The target is an SDR family NAD(P)-dependent oxidoreductase from Enterobacterales, possibly one domain of it.

Target sequence: MILSAFSLEGKVAVVTGCDTGLGQGMALGLAQAGCDIVGINIVEPTETIEQVTALGRRFLSLTADLRKIDGIPELLDRAVAEFGHIDILVNNAGLIRR

Starting antibody Fv, heavy then light chain, each numbered sequentially: VH: QVQLVQSGAEVKKPGSSVKVSCKASGGTFSSRAISWVRQAPGQGLEWMGWIFLSTGLTNYAQKFQGRVIITADESSNTAYMELNSLKSEDTAVYYCAKLGSYTKINGLALLAFTSGIWGQGTMVTVSS VL: DIVLTQTPLSLPVSLGDQASISCRSSQSLVNRLGTNVLHWYLQKPGQSPKLLIYKASDRASGVPDRFSGSGSGTDFTLKISRVEAEDLGVYFCSQSIPGPPITFGAGTKLELK

Every structure and binding outcome described here is the output of a structure prediction model, not a laboratory measurement.

Round 1 combines three heavy-chain substitutions, F52I in CDR-H2 with N106H and F113W in CDR-H3. Against the starting design, which serves as the first template, the set is computed to be unfavorable, and the template stays. In the template, heavy F52 lies against E50, Q51 and A54 on a target helix, and the backbone of heavy N106 hydrogen-bonds to target R78. Heavy F113 has no lasting target contact. The model does not place the variant reliably, so its new contacts cannot be read. A plausible factor is that isoleucine lacks the broad aromatic ring of F52, but the three changes are not separated.

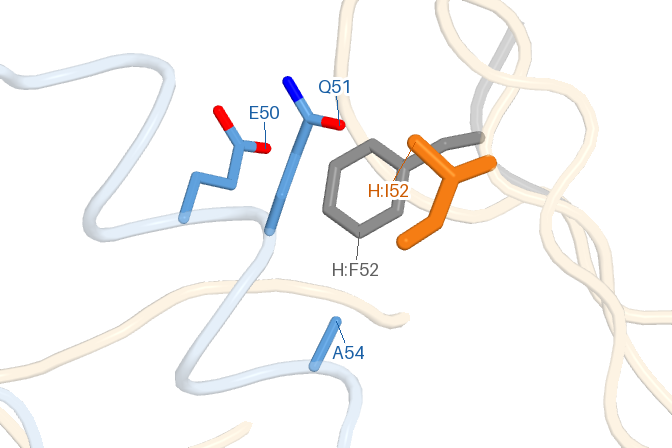
Heavy F52I in round 1, with the old side chain in gray, the new one in orange, and target residues E50, Q51 and A54 in blue. Here and below, any dashes link polar atoms that lie close in one sampled model; the discussion ignores those that don't recur across predictions.

Round 2 makes a single substitution, heavy L57G in CDR-H2. It is computed to be unfavorable relative to the template, which is kept. Heavy L57 packs against Q32 and L55, both in target helices. Glycine has no side chain with which to cover them, and this probably accounts for the loss, although the variant's own position is not predicted with confidence. Because nothing else changes, the result belongs to position 57 alone.

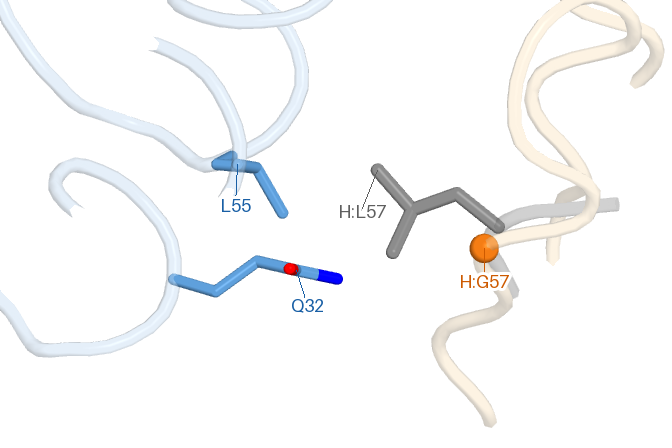
Heavy L57G in round 2, laid onto the pose of the earlier design, with target residues Q32 and L55.

Round 3 joins heavy G107D in CDR-H3 to two CDR-L3 substitutions, light G99K and light P101T. The trio is computed to be favorable, and it becomes the template. Heavy 107 pairs backbone to backbone with S61 on a target strand, and aspartate preserves that pairing. Light G99 has only a marginal contact with target G56, whereas light K99 forms a salt bridge with target E9 while sitting near the like-charged R57. Light 101 touches nothing steadily before or after. The new salt bridge may contribute, but no single change can be credited.

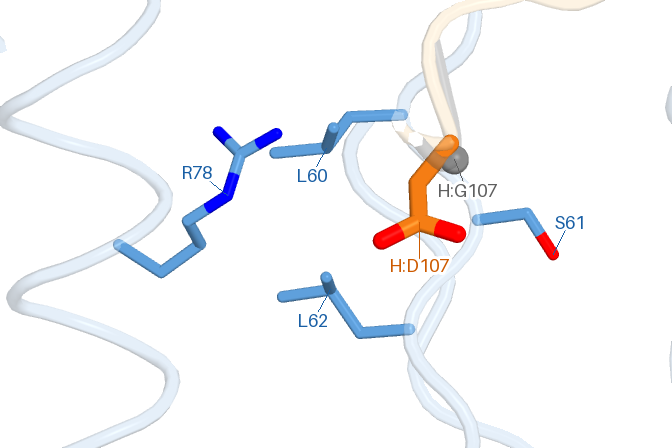
Heavy G107D in round 3, with target residues L60, S61, L62 and R78.

Round 4 tests heavy S31G in CDR-H1 together with heavy A112L in CDR-H3. Measured against the template, the pair is computed to be favorable, and both substitutions are carried forward. Heavy S31 makes only slight contact with target E50, while the backbone of heavy G31 hydrogen-bonds to E47 on the same helix. Heavy 112 has no steady target contact as either residue. Glycine's small size may let the loop approach E47 more closely, though the contribution of heavy L112 remains unknown.

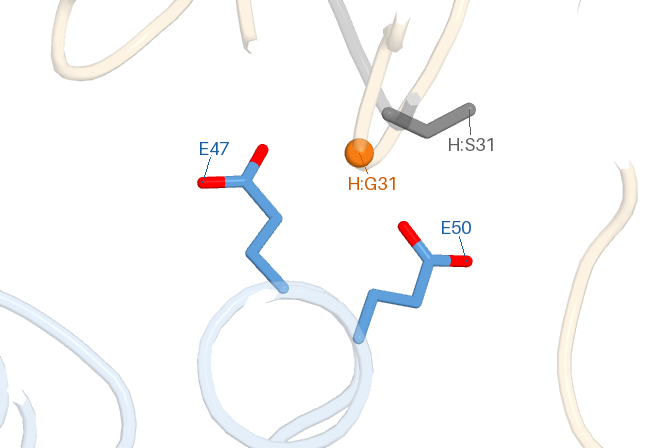
Heavy S31G in round 4, with target residues E47 and E50.

Round 5 changes two CDR-H3 aromatics, heavy Y102F and heavy F113Y. Together they are computed to be strongly unfavorable, so the template is unchanged. Heavy Y102 hydrogen-bonds to target E44 and T46 and packs on both, as well as on I49 and E50; heavy F102 keeps only the packing on I49 and E50. Heavy F113 packs on target A54, and its tyrosine replacement instead hydrogen-bonds to the A54 backbone. The backbone hydrogen bond from heavy G31 to E47 also disappears. The added polarity at 113 may suit the A54 surface poorly, but the two substitutions cannot be told apart here.

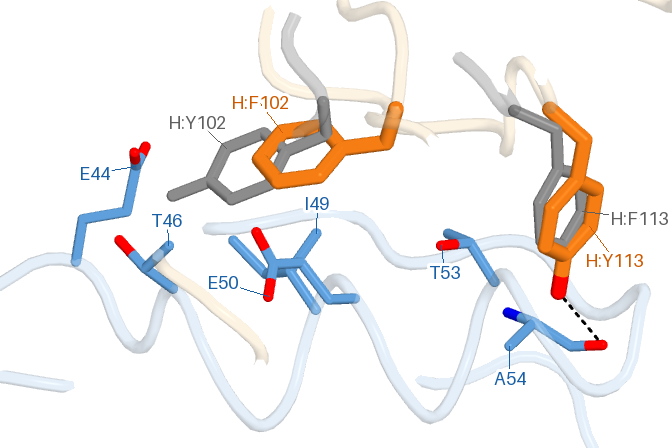
Heavy Y102F and heavy F113Y in round 5, with target residues E44, T46, I49, E50, T53 and A54.

Round 6 consists of heavy T103E alone, in CDR-H3. This substitution is computed to be favorable and enters the template. Neither threonine nor glutamate at this position has a steady target contact. The one recorded gain is elsewhere, where heavy L108 now packs on target R58. The contacts do not explain the improvement, so the effect of E103 is isolated but its cause is not.

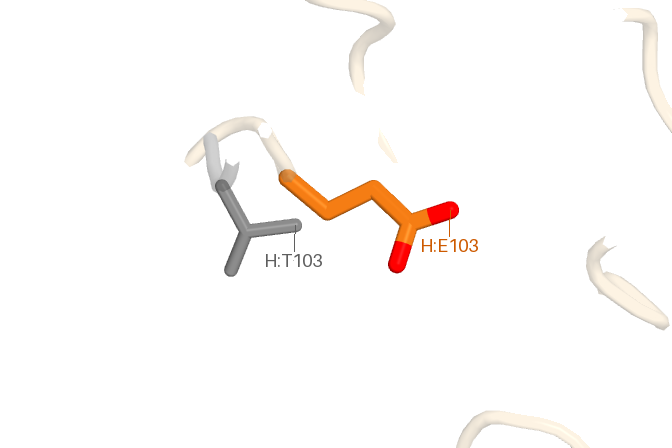
Heavy T103E in round 6, with no target residue close enough to be drawn.

Round 7 pairs heavy L111Y in CDR-H3 with light P98V in CDR-L3. The combination is computed to be favorable over the template and replaces it. Heavy L111 packs on target T53 and A54 and makes a backbone hydrogen bond to T53. Heavy Y111 gives up that hydrogen bond but packs on E50, T53 and A54, and heavy S101 gains a hydrogen bond to E50. Light V98 loses the packing that light P98 had on target G56. The larger aromatic side chain at 111 probably covers more of the helix, although light P98V is not ruled out as a contributor.

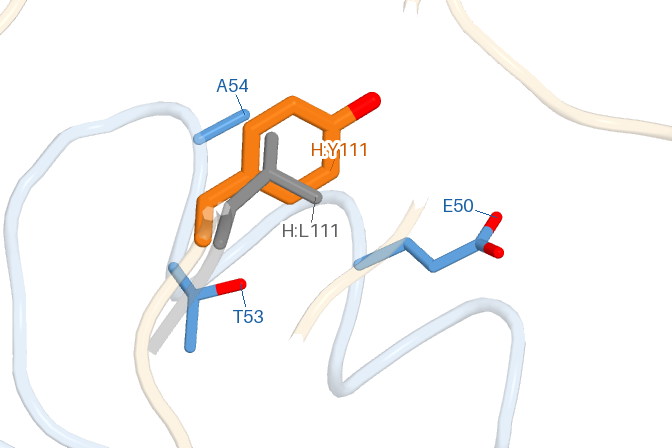
Heavy L111Y in round 7, with target residues E50, T53 and A54.

Round 8 introduces heavy S54F and heavy L57P in CDR-H2 and heavy D107N in CDR-H3. Relative to the template, the three are computed to be strongly unfavorable and are not kept. Heavy S54 hydrogen-bonds to target E47 and Q51, while heavy F54 has no steady target contact. Heavy P57 keeps its packing on Q51 and L55 but loses Q32. Heavy N107 retains the backbone pairing with S61 and adds a side-chain hydrogen bond to the S61 backbone, at the cost of packing on L62. A likely factor is that phenylalanine cannot replace the hydrogen bonds of S54, but the trio is not resolved.

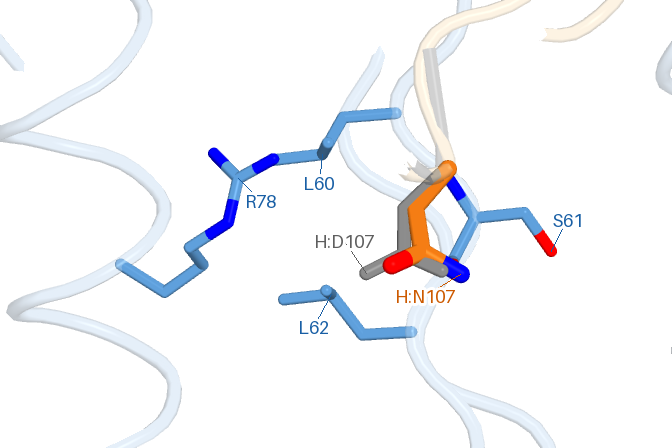
Heavy D107N in round 8, with target residues L60, S61, L62 and R78.

Round 9 combines heavy F52L in CDR-H2, heavy D107N in CDR-H3 and light R32W in CDR-L1. This set is computed to be unfavorable, and the template remains as it was. Heavy L52 packs only on target Q51, without the E50 and A54 contacts of F52. Heavy N107 keeps the S61 pairing and gains hydrogen bonds to the S61 backbone and to R78. Light W32 still packs on target R58 and removes a like-charge approach. Hydrogen bonds from heavy S54 to E47 and from heavy T55 to Q51 are lost. The smaller side chain at 52 may be part of the problem, since the new contacts at 107 do not rescue the set.

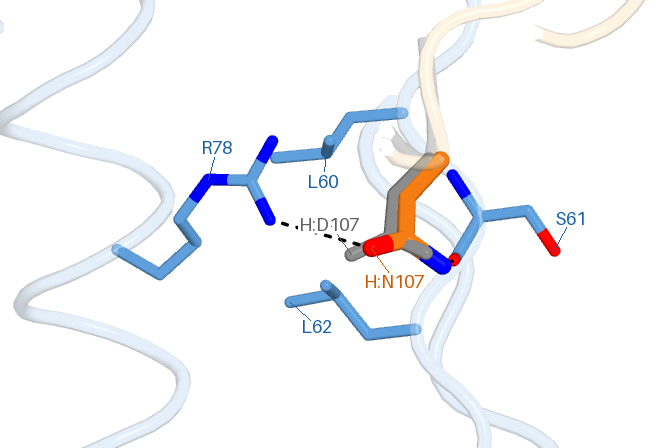
Heavy D107N in round 9, with target residues L60, S61, L62 and R78.

Round 10 places heavy A33S in CDR-H1 alongside heavy Y102F in CDR-H3. The pair is computed to be favorable, and the template now carries both. Heavy 33 has no steady target contact as alanine or serine. Heavy F102 loses the hydrogen bond to target E44 but still packs on T46, I49 and E50. Heavy W50 gains packing on L55, while the heavy R32 salt bridge and heavy S101 hydrogen bond to E50 both vanish, as does the packing of heavy D107 on L62. With more contacts lost than gained, the list does not explain the improvement. It does suggest that the ring at 102 matters more than its hydroxyl.

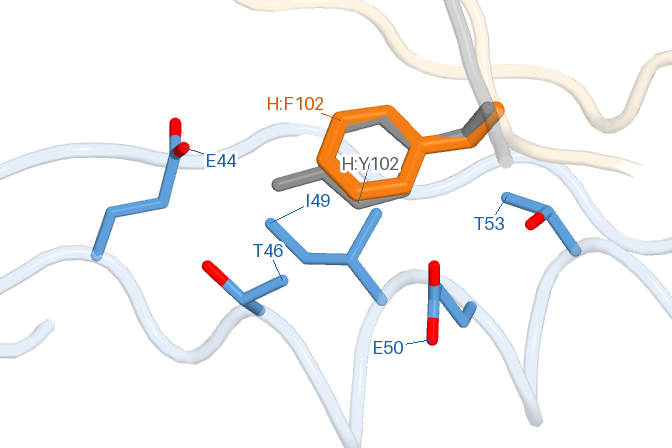
Heavy Y102F in round 10, with target residues E44, T46, I49, E50 and T53.

Round 11 tries heavy S30N in CDR-H1 with heavy L108F in CDR-H3. Both together are computed to be strongly unfavorable against the template, which does not change. Position 30 makes only fleeting contact, near target E50 as serine and near E47 as asparagine. Heavy L108 packs on target R58, L60 and E82; heavy F108 keeps all three and adds F83, while heavy L110 loses its packing on R58. The extra contact evidently does not help. The bulk of phenylalanine may disturb its surroundings, but the contacts do not settle the matter.

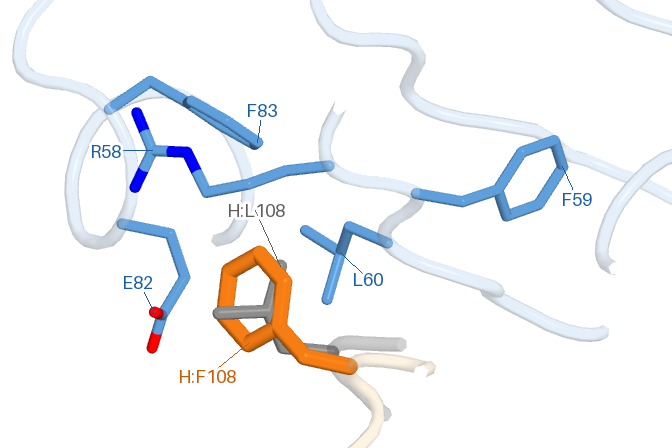
Heavy L108F in round 11, with target residues R58, F59, L60, E82 and F83.

Round 12 replaces two aromatics, through heavy F52T in CDR-H2 and heavy F102K in CDR-H3. The result is computed to be strongly unfavorable, and neither substitution is retained. In the template, heavy F52 packs on target E50, Q51 and A54, and heavy F102 on T46, I49 and E50. No reliable placement is available for the variant. Losing both rings from one helix is a reasonable explanation, and lysine's potential attraction to nearby acidic residues evidently does not compensate.

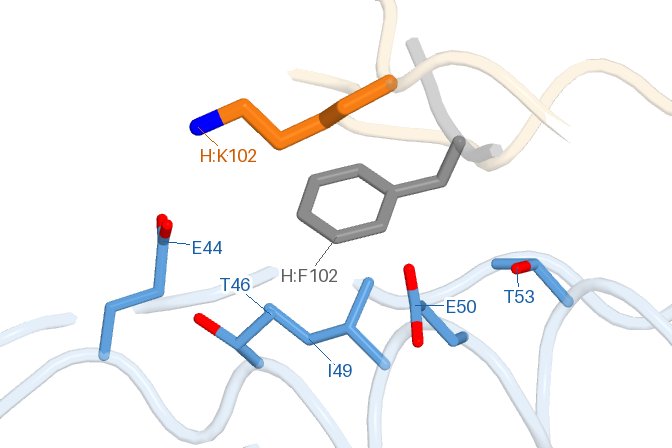
Heavy F102K in round 12, laid onto the pose of the earlier design, with target residues E44, T46, I49, E50 and T53.

Round 13 contains heavy F102Y and heavy D107H, both in CDR-H3. The pair is computed to be neutral, about level with the template, which is therefore kept. Heavy Y102 regains the hydrogen bond to target E44 and retains the packing on T46, I49 and E50. Heavy H107 keeps the backbone pairing with S61, adds a side-chain hydrogen bond to the S61 backbone and packs on L62. Meanwhile heavy S54 loses its hydrogen bond to Q51. Gains and losses may roughly cancel.

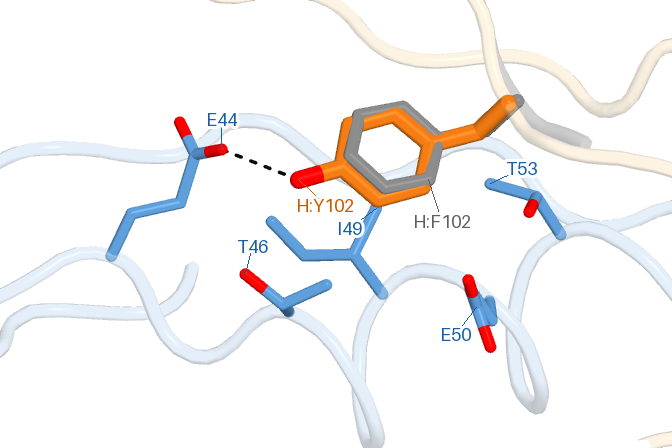
Heavy F102Y in round 13, with target residues E44, T46, I49, E50 and T53.

Round 14 couples heavy F52I in CDR-H2 with heavy K104R in CDR-H3. They are computed to be strongly unfavorable as a pair, leaving the template in place. Heavy F52 packs on target E50, Q51 and A54, and heavy K104 forms a salt bridge with E44. The variant's contacts cannot be read with confidence. Arginine keeps the positive charge, so the missing aromatic ring at 52 is the more likely weakness, though this remains an inference.

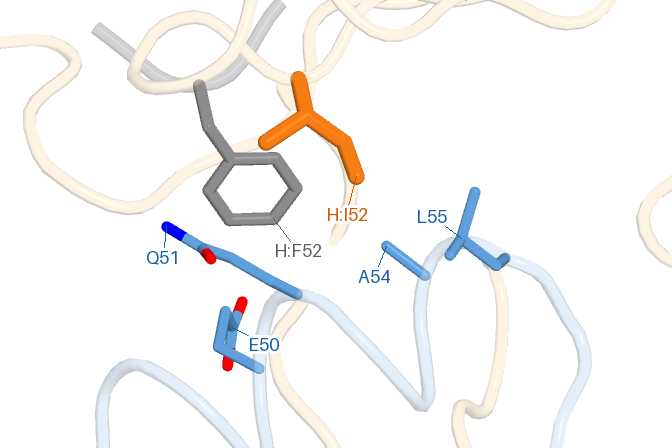
Heavy F52I in round 14, with target residues E50, Q51, A54 and L55.

Round 15 brings together heavy S30K in CDR-H1, heavy L108Y in CDR-H3 and light K99Y in CDR-L3. The trio is computed to be strongly unfavorable, and the template stands. Heavy Y108 packs on target R58, E82 and F83 and hydrogen-bonds to E82, but loses L60. Light K99, which no longer has a steady target contact in the template, becomes a tyrosine packing on T53, A54, L55 and G56. Heavy K30 touches nothing steadily. Backbone hydrogen bonds from heavy N106 to R78 and from heavy D107 to S61 are lost, as is the packing of heavy W50 on L55. The larger, more polar tyrosine at 108 may fit poorly, but the three changes are not separated.

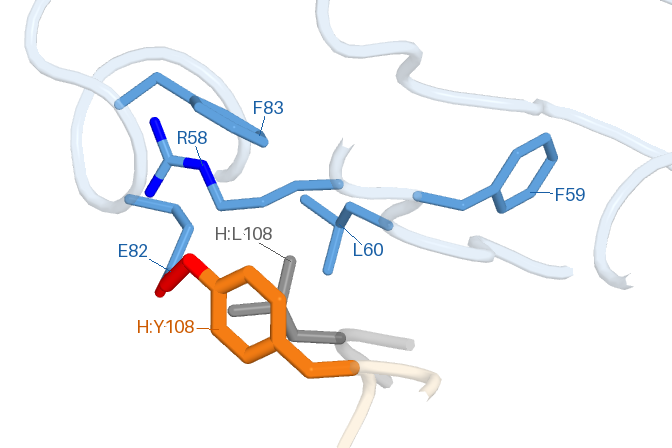
Heavy L108Y in round 15, with target residues R58, F59, L60, E82 and F83.

The best design is the template set in round 10. It carries heavy G31, S33, F102, E103, D107, Y111 and L112 with light V98, K99 and T101, and is computed to be strongly favorable relative to the starting design. Whether it binds in reality is unknown.

Final design: VH: QVQLVQSGAEVKKPGSSVKVSCKASGGTFSGRSISWVRQAPGQGLEWMGWIFLSTGLTNYAQKFQGRVIITADESSNTAYMELNSLKSEDTAVYYCAKLGSFEKINDLALYLFTSGIWGQGTMVTVSS VL: DIVLTQTPLSLPVSLGDQASISCRSSQSLVNRLGTNVLHWYLQKPGQSPKLLIYKASDRASGVPDRFSGSGSGTDFTLKISRVEAEDLGVYFCSQSIVKPTITFGAGTKLELK

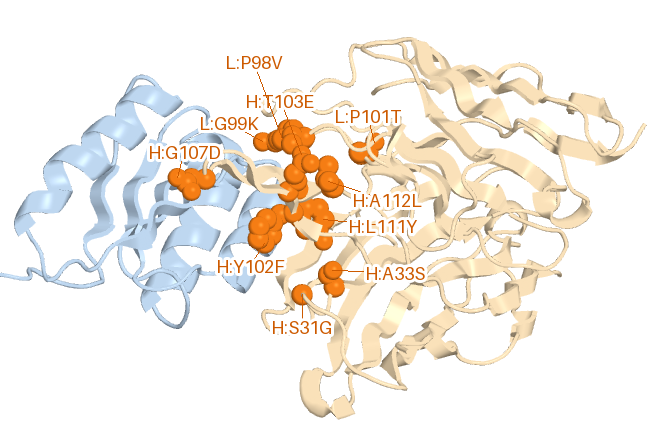
The complete final complex, with the target in pale blue, the binder in pale orange, and the side chains that differ from the start shown as orange spheres.

The predictions favor a binder that covers the target helix from T46 to L55 with aromatic and nonpolar side chains and pairs its CDR-H3 backbone with the neighboring strand. Heavy 52 appears to need phenylalanine: isoleucine, leucine and threonine all occur in unfavorable sets, though never alone. Heavy 57 calls for a nonpolar side chain such as leucine, and here the glycine result is isolated. Heavy 102 accepts phenylalanine or tyrosine, while lysine appears only in a strongly unfavorable pair. Tyrosine at heavy 111 and phenylalanine at heavy 113 complete this surface, again with evidence from combined substitutions.

Polar contacts work at the edges. Heavy S54 and T55 hydrogen-bond to Q51, and a small polar residue at 54 looks preferable to phenylalanine. Heavy K104 provides a positive charge for E44. Along the strand, heavy 107 and 109 pair with S61 and F59 through their backbones. Aspartate at 107 is retained, histidine occurs in a neutral pair, and asparagine in two unfavorable sets despite its added hydrogen bonds. Heavy 108 favors leucine over the larger phenylalanine and tyrosine, with the same caution about combinations.

Contact counts alone are a poor guide. Heavy T103E is favorable by itself without touching the target, and several sets with new contacts are unfavorable. The predictions therefore favor keeping the aromatic and leucine anchors, preserving the backbone pairing, and testing substitutions singly wherever the cause of a change matters.